Recognition of a bacterial ubiquitin-like domain by an antibody Fv

The site on this bacterial ubiquitin-like domain-containing protein posed a mixed chemical problem. An exposed strand offered backbone hydrogen bonds, an adjacent helix presented nonpolar methionines, and lysine and arginine side chains bordered both. An antibody had to accommodate all three kinds of surface at once.

Target sequence: MGKVRVTIMDTTGSKSQEASLPDDAPVRRIVAKLVQMMSLPTTGPDGQPMSYKFHHKASGTQLTDEQTLADANVQDGDVLRLQPEITAGRAIG

Starting heavy-chain and light-chain variable domains: VH: QVQLVQSGAEVKKPGASVKVSCKASGYTFTNDMMNWVRQAPRQGLEWMGMINPSKGITRYAQKFKDRVTMTRDTSTSTVYMELSSLRSEDTAVYYCARSAIDVKNPAMEYWGQGTLVTVSS VL: DIVMTQTPLSLSVTPGQPASISCRSSESLVEDRGYTLLYWYLHKPGQPPQLLIYLVSNRFSGVPDRFSGSGSGTDFTLKISRVEAEDVGVYYCMQNLQDPYTFGGGTKVEIK

Folding the sequences together gives this model.
């Protein structure tokens, strides 16, 4: 009962894969597992670390790392876009 | 019904390459991950890597990284595993195995029938 | 690599008697949310491997209730309450917490 079935979409919107996600886990942990399971890149073209965020299509919002999918009211059949984010630009080094 | 049908047995000489195919049916081919697992005679199971057939992105076990190539053809719903520079210890049954993108249950649930590859001089 | 160690290497069991198989991992298999990423497979002669148990203790669809899994952290057990002829084969534990996915060395179960 604690699962939601969603469509995971890439940044272009042209490729999608269906996934079953826990509705009670922090988004950051779900994203980390999906990146591993789907073999998605973890470094950008310039070799810098890259992370991903969920964009929830129905609500138009980017989900925060600490909320759950239940908190965000993500429903079965919803679309979540995995948005890459380059995280290395803040620190010198 | 989910079905994974693999190509037939092969006999190869050391130093050659082999390319095993795995044709999928009964589900949306680009939706799920495809793993390759092998078993040498009287030995255990060994995971070789996987392919995400949506974009063709691969992830290989380090042991095989320099010798294995996994590809797919979405028009025929087929994945391929090619192993080069074959040695006698590569004699094994090679399996394709599908896993769903399910964070709670990412197990390899459906397996092909296996393909025996024999490497002998 | 996470090393998975199974004991015993083989079992000869009288039909109807219980069997118990141990699996130990070199590292904890618990991920951040507390899920433990440990699976059991059965490889019967002439067939591909089949999933029996996922996440330590959950039976996969169609698996008889005489199979049960338990354990935590690094120590896990598969039990068959009453071994039947169809249970013959090699049992493997497997982890997918980190790459490469690794299997135990297997436990062969035979009928006396």
């Amino acid at each position: 009962m604690g699962k939601v079935r969603v469509t995971i979409m890439d940044t272009t919107g042209s490729k999608s894969q269906e996934a079953s996600l826990p509705d009670d886990a922090p988004v950051r942990r779900i994203v980390a597992k999906l990146v591993q399971m789907m073999s998605l890149p973890t470094t950008g073209p310039d070799g810098q670390p890259m992370s991903y965020k969920f964009h929830h299509k129905a609500s138009g919002t980017q989900l925060t790392d600490e909320q759950t999918l239940a908190d965000a009211n993500v429903q079965d059949g919803d679309v979540l876009r995995l948005q890459p984010e380059i995280t290395a630009g803040r620190a010198i080094g | 019904q989910v079905q994974l049908v693999q190509s037939g047995a092969e006999v190869k000489k050391p130093g050659a390459s082999v390319k095993v195919s795995c044709k999928a049916s009964g589900y949306t081919f680009t939706n799920d991950m495809m793993n390759w697992v092998r078993q040498a005679p009287r030995q255990g199971l060994e995971w070789m890597g996987m392919i995400n057939p949506s974009k063709g992105i691969t992830r290989y076990a380090q042991k095989f990284k320099d010798r294995v190539t996994m590809t797919r053809d979405t028009s025929t719903s087929t994945v391929y595993m090619e192993l080069s520079s074959l040695r006698s210890e590569d004699t094994a049954v090679y399996y394709c195995a599908r896993s769903a993108i399910d964070v709670k249950n990412p197990a390899m649930e459906y397996w092909g029938q296996g393909t025996l590859v024999t490497v002998s001089s | 690599d996470i090393v998975m160690t199974q004991t015993p290497l083989s079992l000869s069991v009288t039909p109807g008697q219980p069997a118990s198989i141990s699996c130990r991992s070199s590292e904890s298999l618990v991920e951040d949310r507390g899920y433990t990423l440990l699976y059991w497979y059965l490889h019967k002669p002439g067939q591909p491997p089949q999933l029996l148990i996922y996440l330590v203790s959950n039976r996969f669809s169609g698996v008889p209730d005489r199979f049960s899994g338990s354990g935590s952290g690094t120590d896990f057990t598969l039990k068959i309450s009453r071994v039947e002829a169809e249970d013959v084969g090699v049992y493997y534990c497997m982890q997918n917490l980190q790459d490469p996915y690794t299997f135990g060395g297997g436990t062969k179960v035979e009928i006396k």

All structures and binding effects described here were computed and would need testing in the laboratory. Residues were numbered sequentially along each chain. Each trial was compared with the parent sequence, meaning the best design up to that point.

1. Heavy-chain R59I was combined with light-chain R33Y. Arg59 had hydrogen-bonded to target Ser39 and the backbone of Gln36, while Arg33 had only grazed target Pro26 and Arg29. Computed binding went down, and neither replacement was kept. The variant could not be placed reliably on the target. Loss of the Arg59 hydrogen bonds was a plausible cause, although the two replacements were not separated.

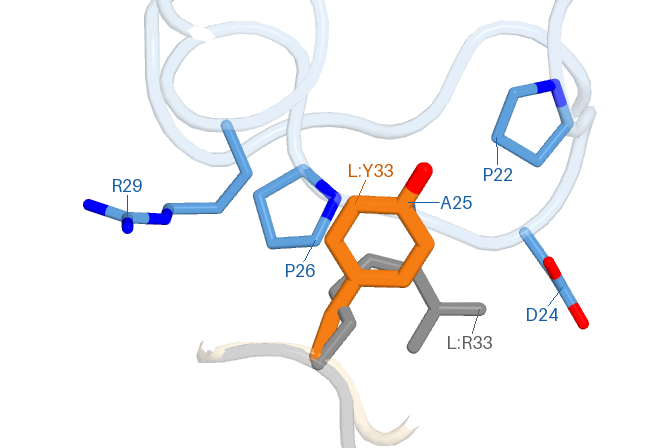
Light-chain R33Y near target Pro22, Pro26 and Arg29, with the old side chain gray, the new one orange and target residues blue. The close-ups each come from a single predicted structure, whose polar contacts are dashed; the discussion ignores those that don't recur across predictions.

2. Heavy-chain A100D replaced a CDR-H3 alanine that had lightly touched target Met37. Predicted affinity fell sharply, and alanine was retained. No dependable binding geometry emerged, but a larger, charged group was probably costly to accommodate beside a nonpolar methionine.

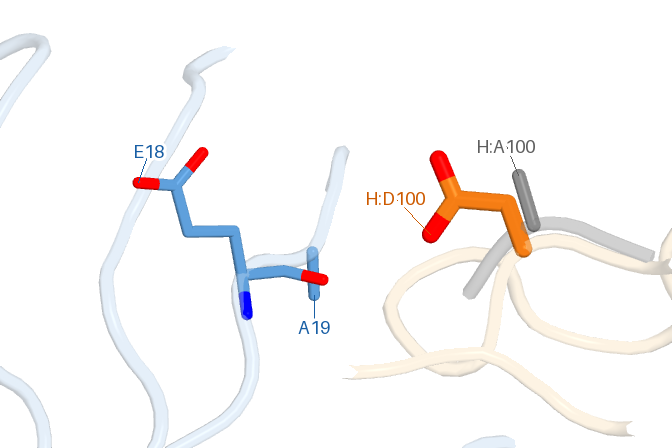
Heavy-chain A100D, laid onto the parent's pose, with target Glu18 and Ala19.

3. Light-chain R33L altered the CDR-L1 arginine that had skimmed target Pro26 and Arg29. The modelled interface improved, and the variant became the parent sequence. Leucine packed against target Arg29, although heavy-chain Val103 lost contact with target Leu34. The replacement probably relieved repulsion between two arginines while supplying a compact nonpolar surface.

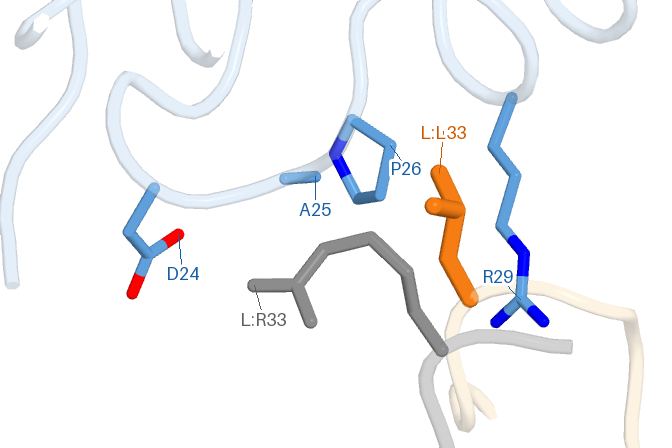
Light-chain R33L with target Asp24, Ala25, Pro26 and Arg29.

4. Heavy-chain K104E reversed the charge of a CDR-H3 lysine that had rested against target Lys3. Predicted affinity rose, and the replacement was carried forward. Glutamate kept the packing and added a salt bridge to Lys3, so attraction in place of repulsion was the likely benefit. Elsewhere, heavy-chain Ile101 and Val103 gained contacts with target Met37 and Leu21, respectively, and light-chain Leu33 reached target Lys33.

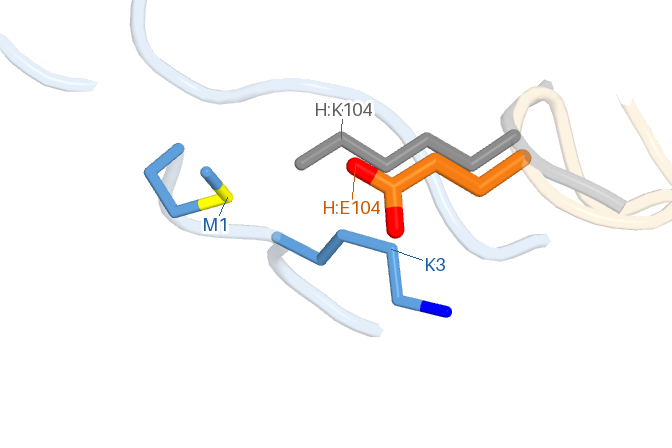
Heavy-chain K104E with target Met1 and Lys3.

5. Heavy-chain M33W and E104Y introduced two aromatic rings. Met33, in CDR-H1, had packed against target Met38, and Glu104 had paired with target Lys3. The combination was predicted to be strongly deleterious and was dropped. The model gave no trustworthy arrangement of the complex. Crowding by tryptophan, loss of the salt bridge, or both could have been responsible.

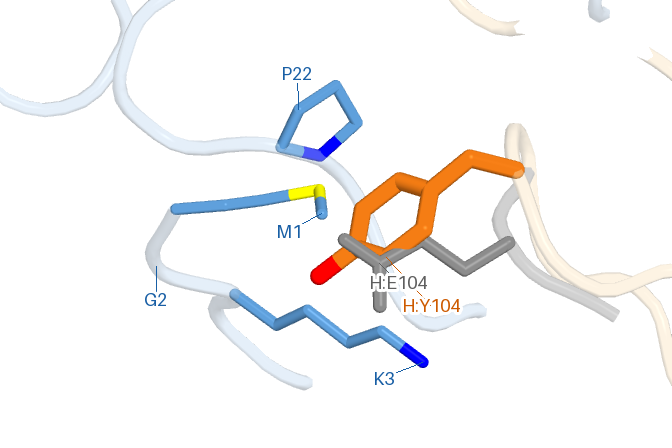
Heavy-chain E104Y with target Met1, Gly2, Lys3 and Pro22.

6. Heavy-chain M33L exchanged the methionine lying against target Met38 for a branched residue of similar size. The modelled interface deteriorated, so methionine stayed. Leucine lost that packing and merely brushed target Met37, while heavy-chain Ile101 also lost its Met37 contact. The flexible, unbranched methionine appeared to fit this surface in a way that hydrophobicity alone could not reproduce.

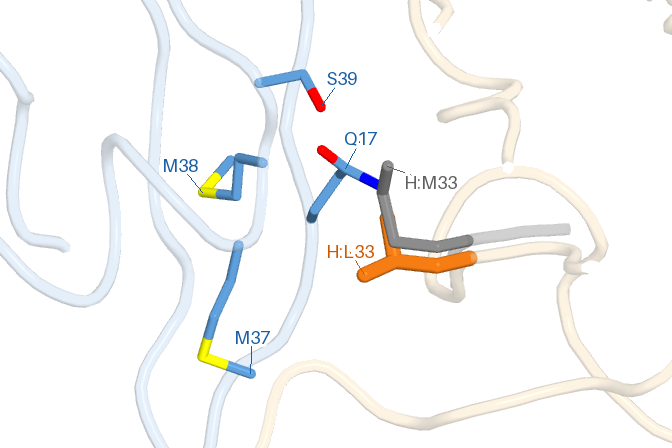
Heavy-chain M33L with target Gln17, Met37, Met38 and Ser39.

7. Heavy-chain S54N was paired with light-chain L37D. Ser54 had packed against target Gln17, and Leu37 had made marginal contact with target Lys33. Computed binding was essentially unchanged, and the parent sequence stood. Asn54 added contact with target Lys15 and a hydrogen bond to the Ser16 backbone, while Asp37 formed a salt bridge with Lys33. The cost of stripping water from these polar groups, or the lost contact between heavy-chain Ile101 and target Met37, may have offset the gains.

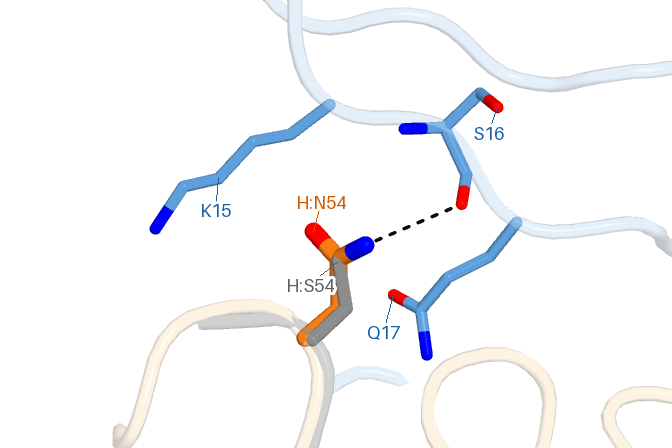
Heavy-chain S54N with target Lys15, Ser16 and Gln17.

8. Heavy-chain R59F replaced the CDR-H2 arginine that had hydrogen-bonded to target Ser39 and the Gln36 backbone. By the model, the variant was far less likely to bind, and it was set aside. No reliable pose was found. This single replacement suggested a need for arginine's reach and hydrogen-bond donors, which a phenyl ring could not supply.

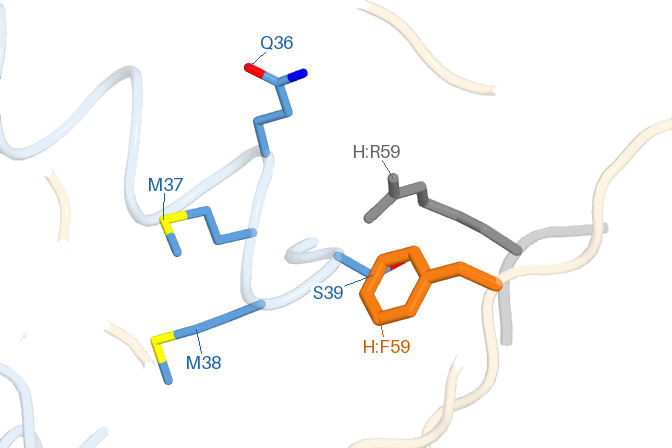
Heavy-chain R59F with target Gln36, Met37, Met38 and Ser39.

9. Heavy-chain I57N accompanied light-chain E31D. Ile57 had lain against target Ser39 and Leu40, whereas Glu31 scarcely reached target Lys33 in the parent sequence. Computed binding went up, and both replacements were adopted. Asn57 kept the Ser39 contact, and Asp31 made a salt bridge with Lys33. A better-placed carboxylate or a more polar neighbor for Ser39 could have helped, but neither was tested alone.

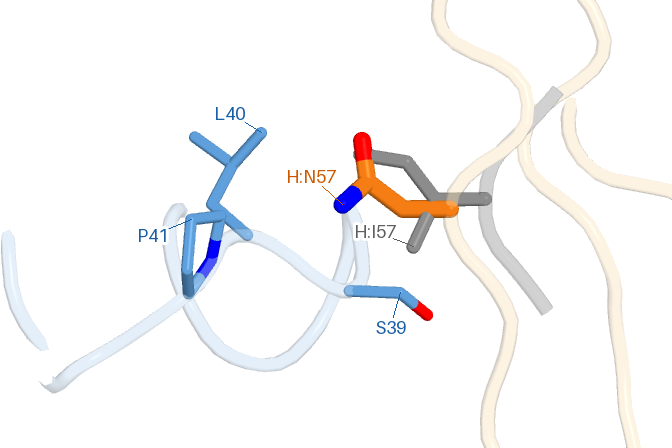
Heavy-chain I57N with target Ser39, Leu40 and Pro41.

10. Heavy-chain K55N removed a CDR-H2 lysine that had formed a salt bridge with target Asp10 and packed against Leu40. The replacement was predicted to be neutral and was not kept. Asparagine made only glancing contacts, but heavy-chain Asn57 gained a hydrogen bond to the target Ser39 backbone, and heavy-chain Ile101 packed against target Met37. The salt bridge was apparently either worth little or readily compensated.

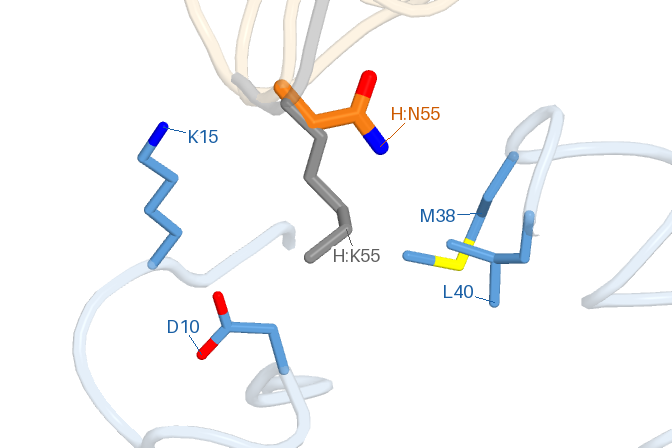
Heavy-chain K55N with target Asp10, Lys15, Met38 and Leu40.

11. Heavy-chain V103I enlarged a CDR-H3 valine that had shared a backbone hydrogen bond with target Ser20 and packed against Leu21 and Pro22. Predicted affinity held about level, and valine remained. Isoleucine preserved those interactions and also reached target Lys33, suggesting that the contacts common to both residues mattered more than the extra carbon.

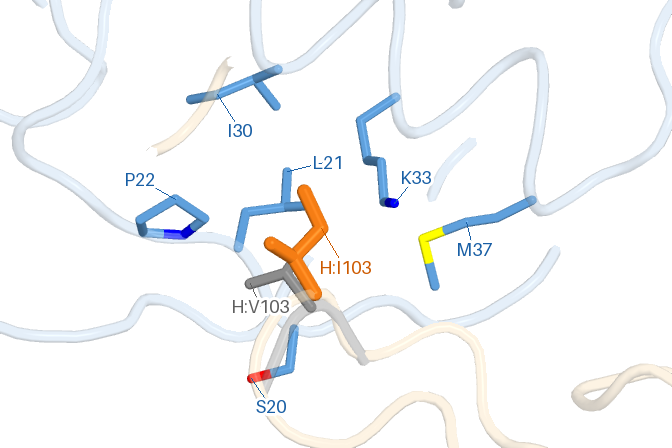
Heavy-chain V103I with target Ser20, Leu21, Pro22 and Lys33.

12. Light-chain L33W put an indole where leucine had contacted target Pro22, Arg29 and Lys33. Predicted affinity fell, leaving the parent sequence in place. Tryptophan packed against target Arg29 and Ala32, and the salt bridge between light-chain Asp31 and target Lys33 disappeared. The bulky ring probably disturbed the seating of CDR-L1 on the helix.

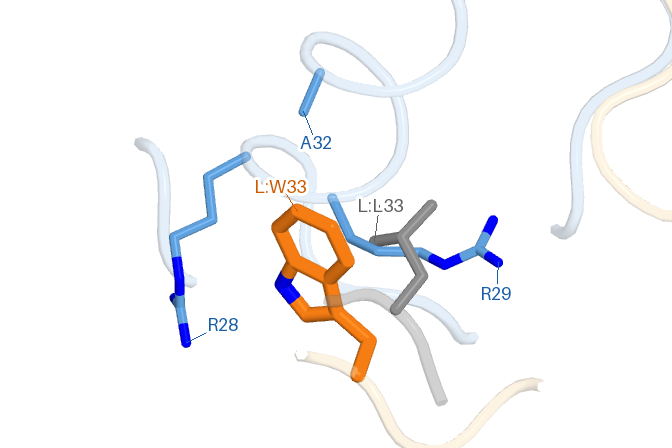
Light-chain L33W, with the parent laid onto the new pose, beside target Arg28, Arg29 and Ala32.

13. Heavy-chain N31T and R59Y were made together. Asn31 had packed against target Glu18, and Arg59 had held its hydrogen bonds to target Gln36 and Ser39. The modelled interface deteriorated severely, and both replacements were discarded. Thr31 maintained the Glu18 contact, but Tyr59 lost both bonds and hardly touched Ser39. Together with trial 8, this pointed toward the arginine, without excluding an effect of threonine.

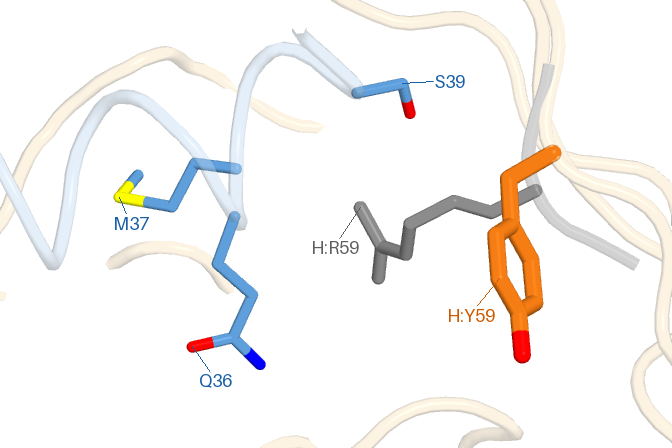
Heavy-chain R59Y with target Gln36, Met37 and Ser39.

14. Heavy-chain D32Y was combined with heavy-chain K55S. Asp32, in CDR-H1, had grazed target Gln17, while Lys55 had engaged target Asp10 and Leu40. The pair was predicted to be beneficial and entered the parent sequence. Neither new side chain made substantial contact, so direct interactions did not explain the result. The loops may have settled more favorably: heavy-chain Asn57 bonded to the target Ser39 backbone, heavy-chain Ile101 regained target Met37, and the backbone of light-chain Asn96 bonded to target Gln36.

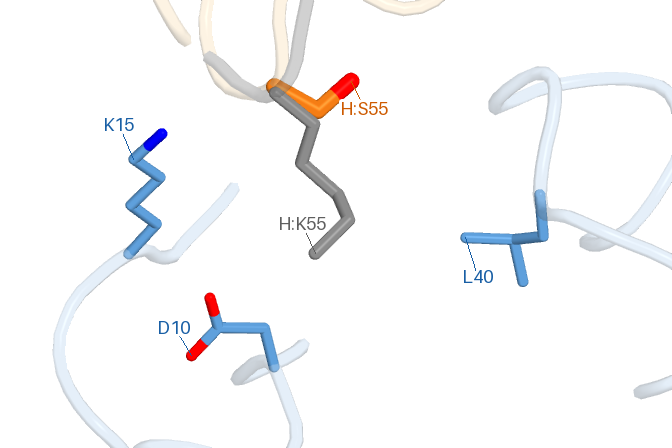
Heavy-chain K55S with target Asp10, Lys15 and Leu40.

15. Heavy-chain N52Y replaced a CDR-H2 asparagine that had hydrogen-bonded to both target Gln17 and the Met38 backbone. Computed binding went down steeply, and asparagine was retained. Tyrosine packed against both residues and still bonded to Gln17, but the Met38 bond vanished, as did one from heavy-chain Asn31 to the target Glu18 backbone. The small amide seemed to link strand and helix with a geometry the ring could not match.

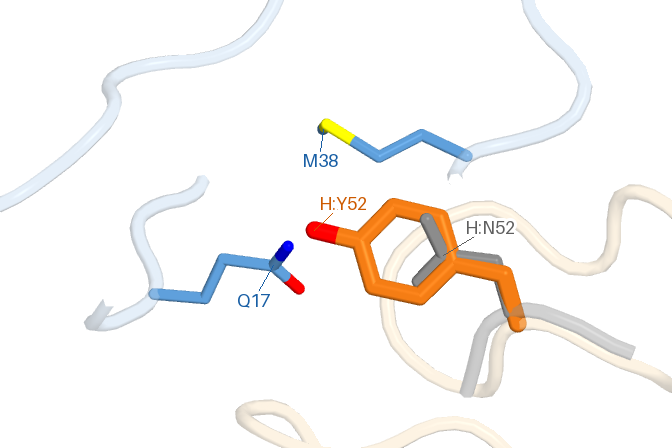
Heavy-chain N52Y with target Gln17 and Met38.

16. Light-chain D32E and L37D changed two CDR-L1 residues that had lightly touched target Arg29 and Lys33, respectively. By the model, the variant was about as likely to bind as before, and it was not adopted. Glu32 packed against target Ala32, and Asp37 again paired with Lys33. A second carboxylate probably added little to a lysine already engaged by light-chain Asp31.

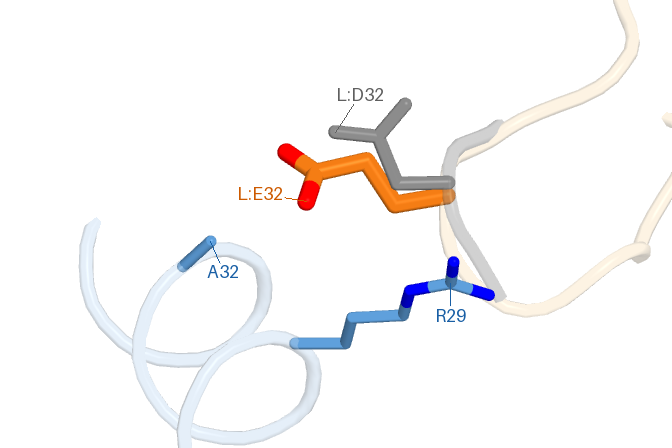
Light-chain D32E with target Arg29 and Ala32.

The best design of the series was that of trial 14, which carried heavy-chain D32Y, K55S, I57N and K104E with light-chain E31D and R33L. Its computed binding was far above that of the starting design, and its interface was predicted with confidence.

Final sequences: VH: QVQLVQSGAEVKKPGASVKVSCKASGYTFTNYMMNWVRQAPRQGLEWMGMINPSSGNTRYAQKFKDRVTMTRDTSTSTVYMELSSLRSEDTAVYYCARSAIDVENPAMEYWGQGTLVTVSS VL: DIVMTQTPLSLSVTPGQPASISCRSSESLVDDLGYTLLYWYLHKPGQPPQLLIYLVSNRFSGVPDRFSGSGSGTDFTLKISRVEAEDVGVYYCMQNLQDPYTFGGGTKVEIK

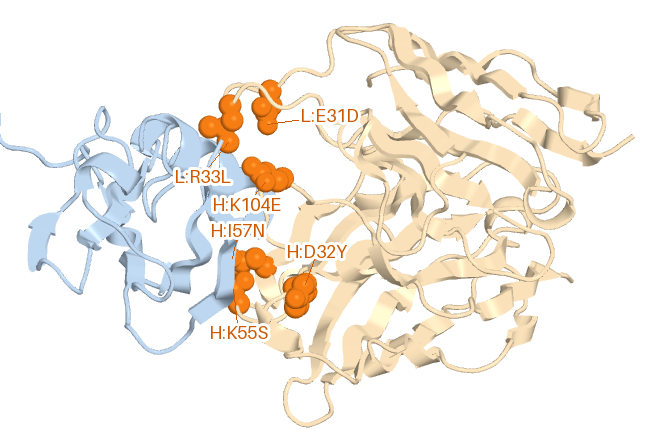
The final complex, with the target pale blue, the antibody pale orange and side chains that differ from the start as orange spheres.

The predictions favored a binder that paired with the target's strand and covered the neighboring methionines. Heavy-chain Ile101 and Val103 supplied backbone hydrogen bonds to target Ser20 along with aliphatic packing, and isoleucine served about equally at position 103. Methionine was preferred to leucine at heavy-chain position 33, against target Met38. At the end of the helix, the model favored the small amide of heavy-chain Asn52 and the long hydrogen-bond donor of heavy-chain Arg59.

Around this center, the favored design met target Lys3 with heavy-chain Asp102 and Glu104, target Lys33 with light-chain Asp31, and target Arg29 with a medium-sized nonpolar residue, light-chain Leu33. Additional salt bridges did not reliably raise predicted affinity. The predictions argued against positive side chains facing target Lys3 or Arg29, aspartate at heavy-chain position 100, aromatic rings at heavy-chain positions 52 and 59, and tryptophan at light-chain position 33.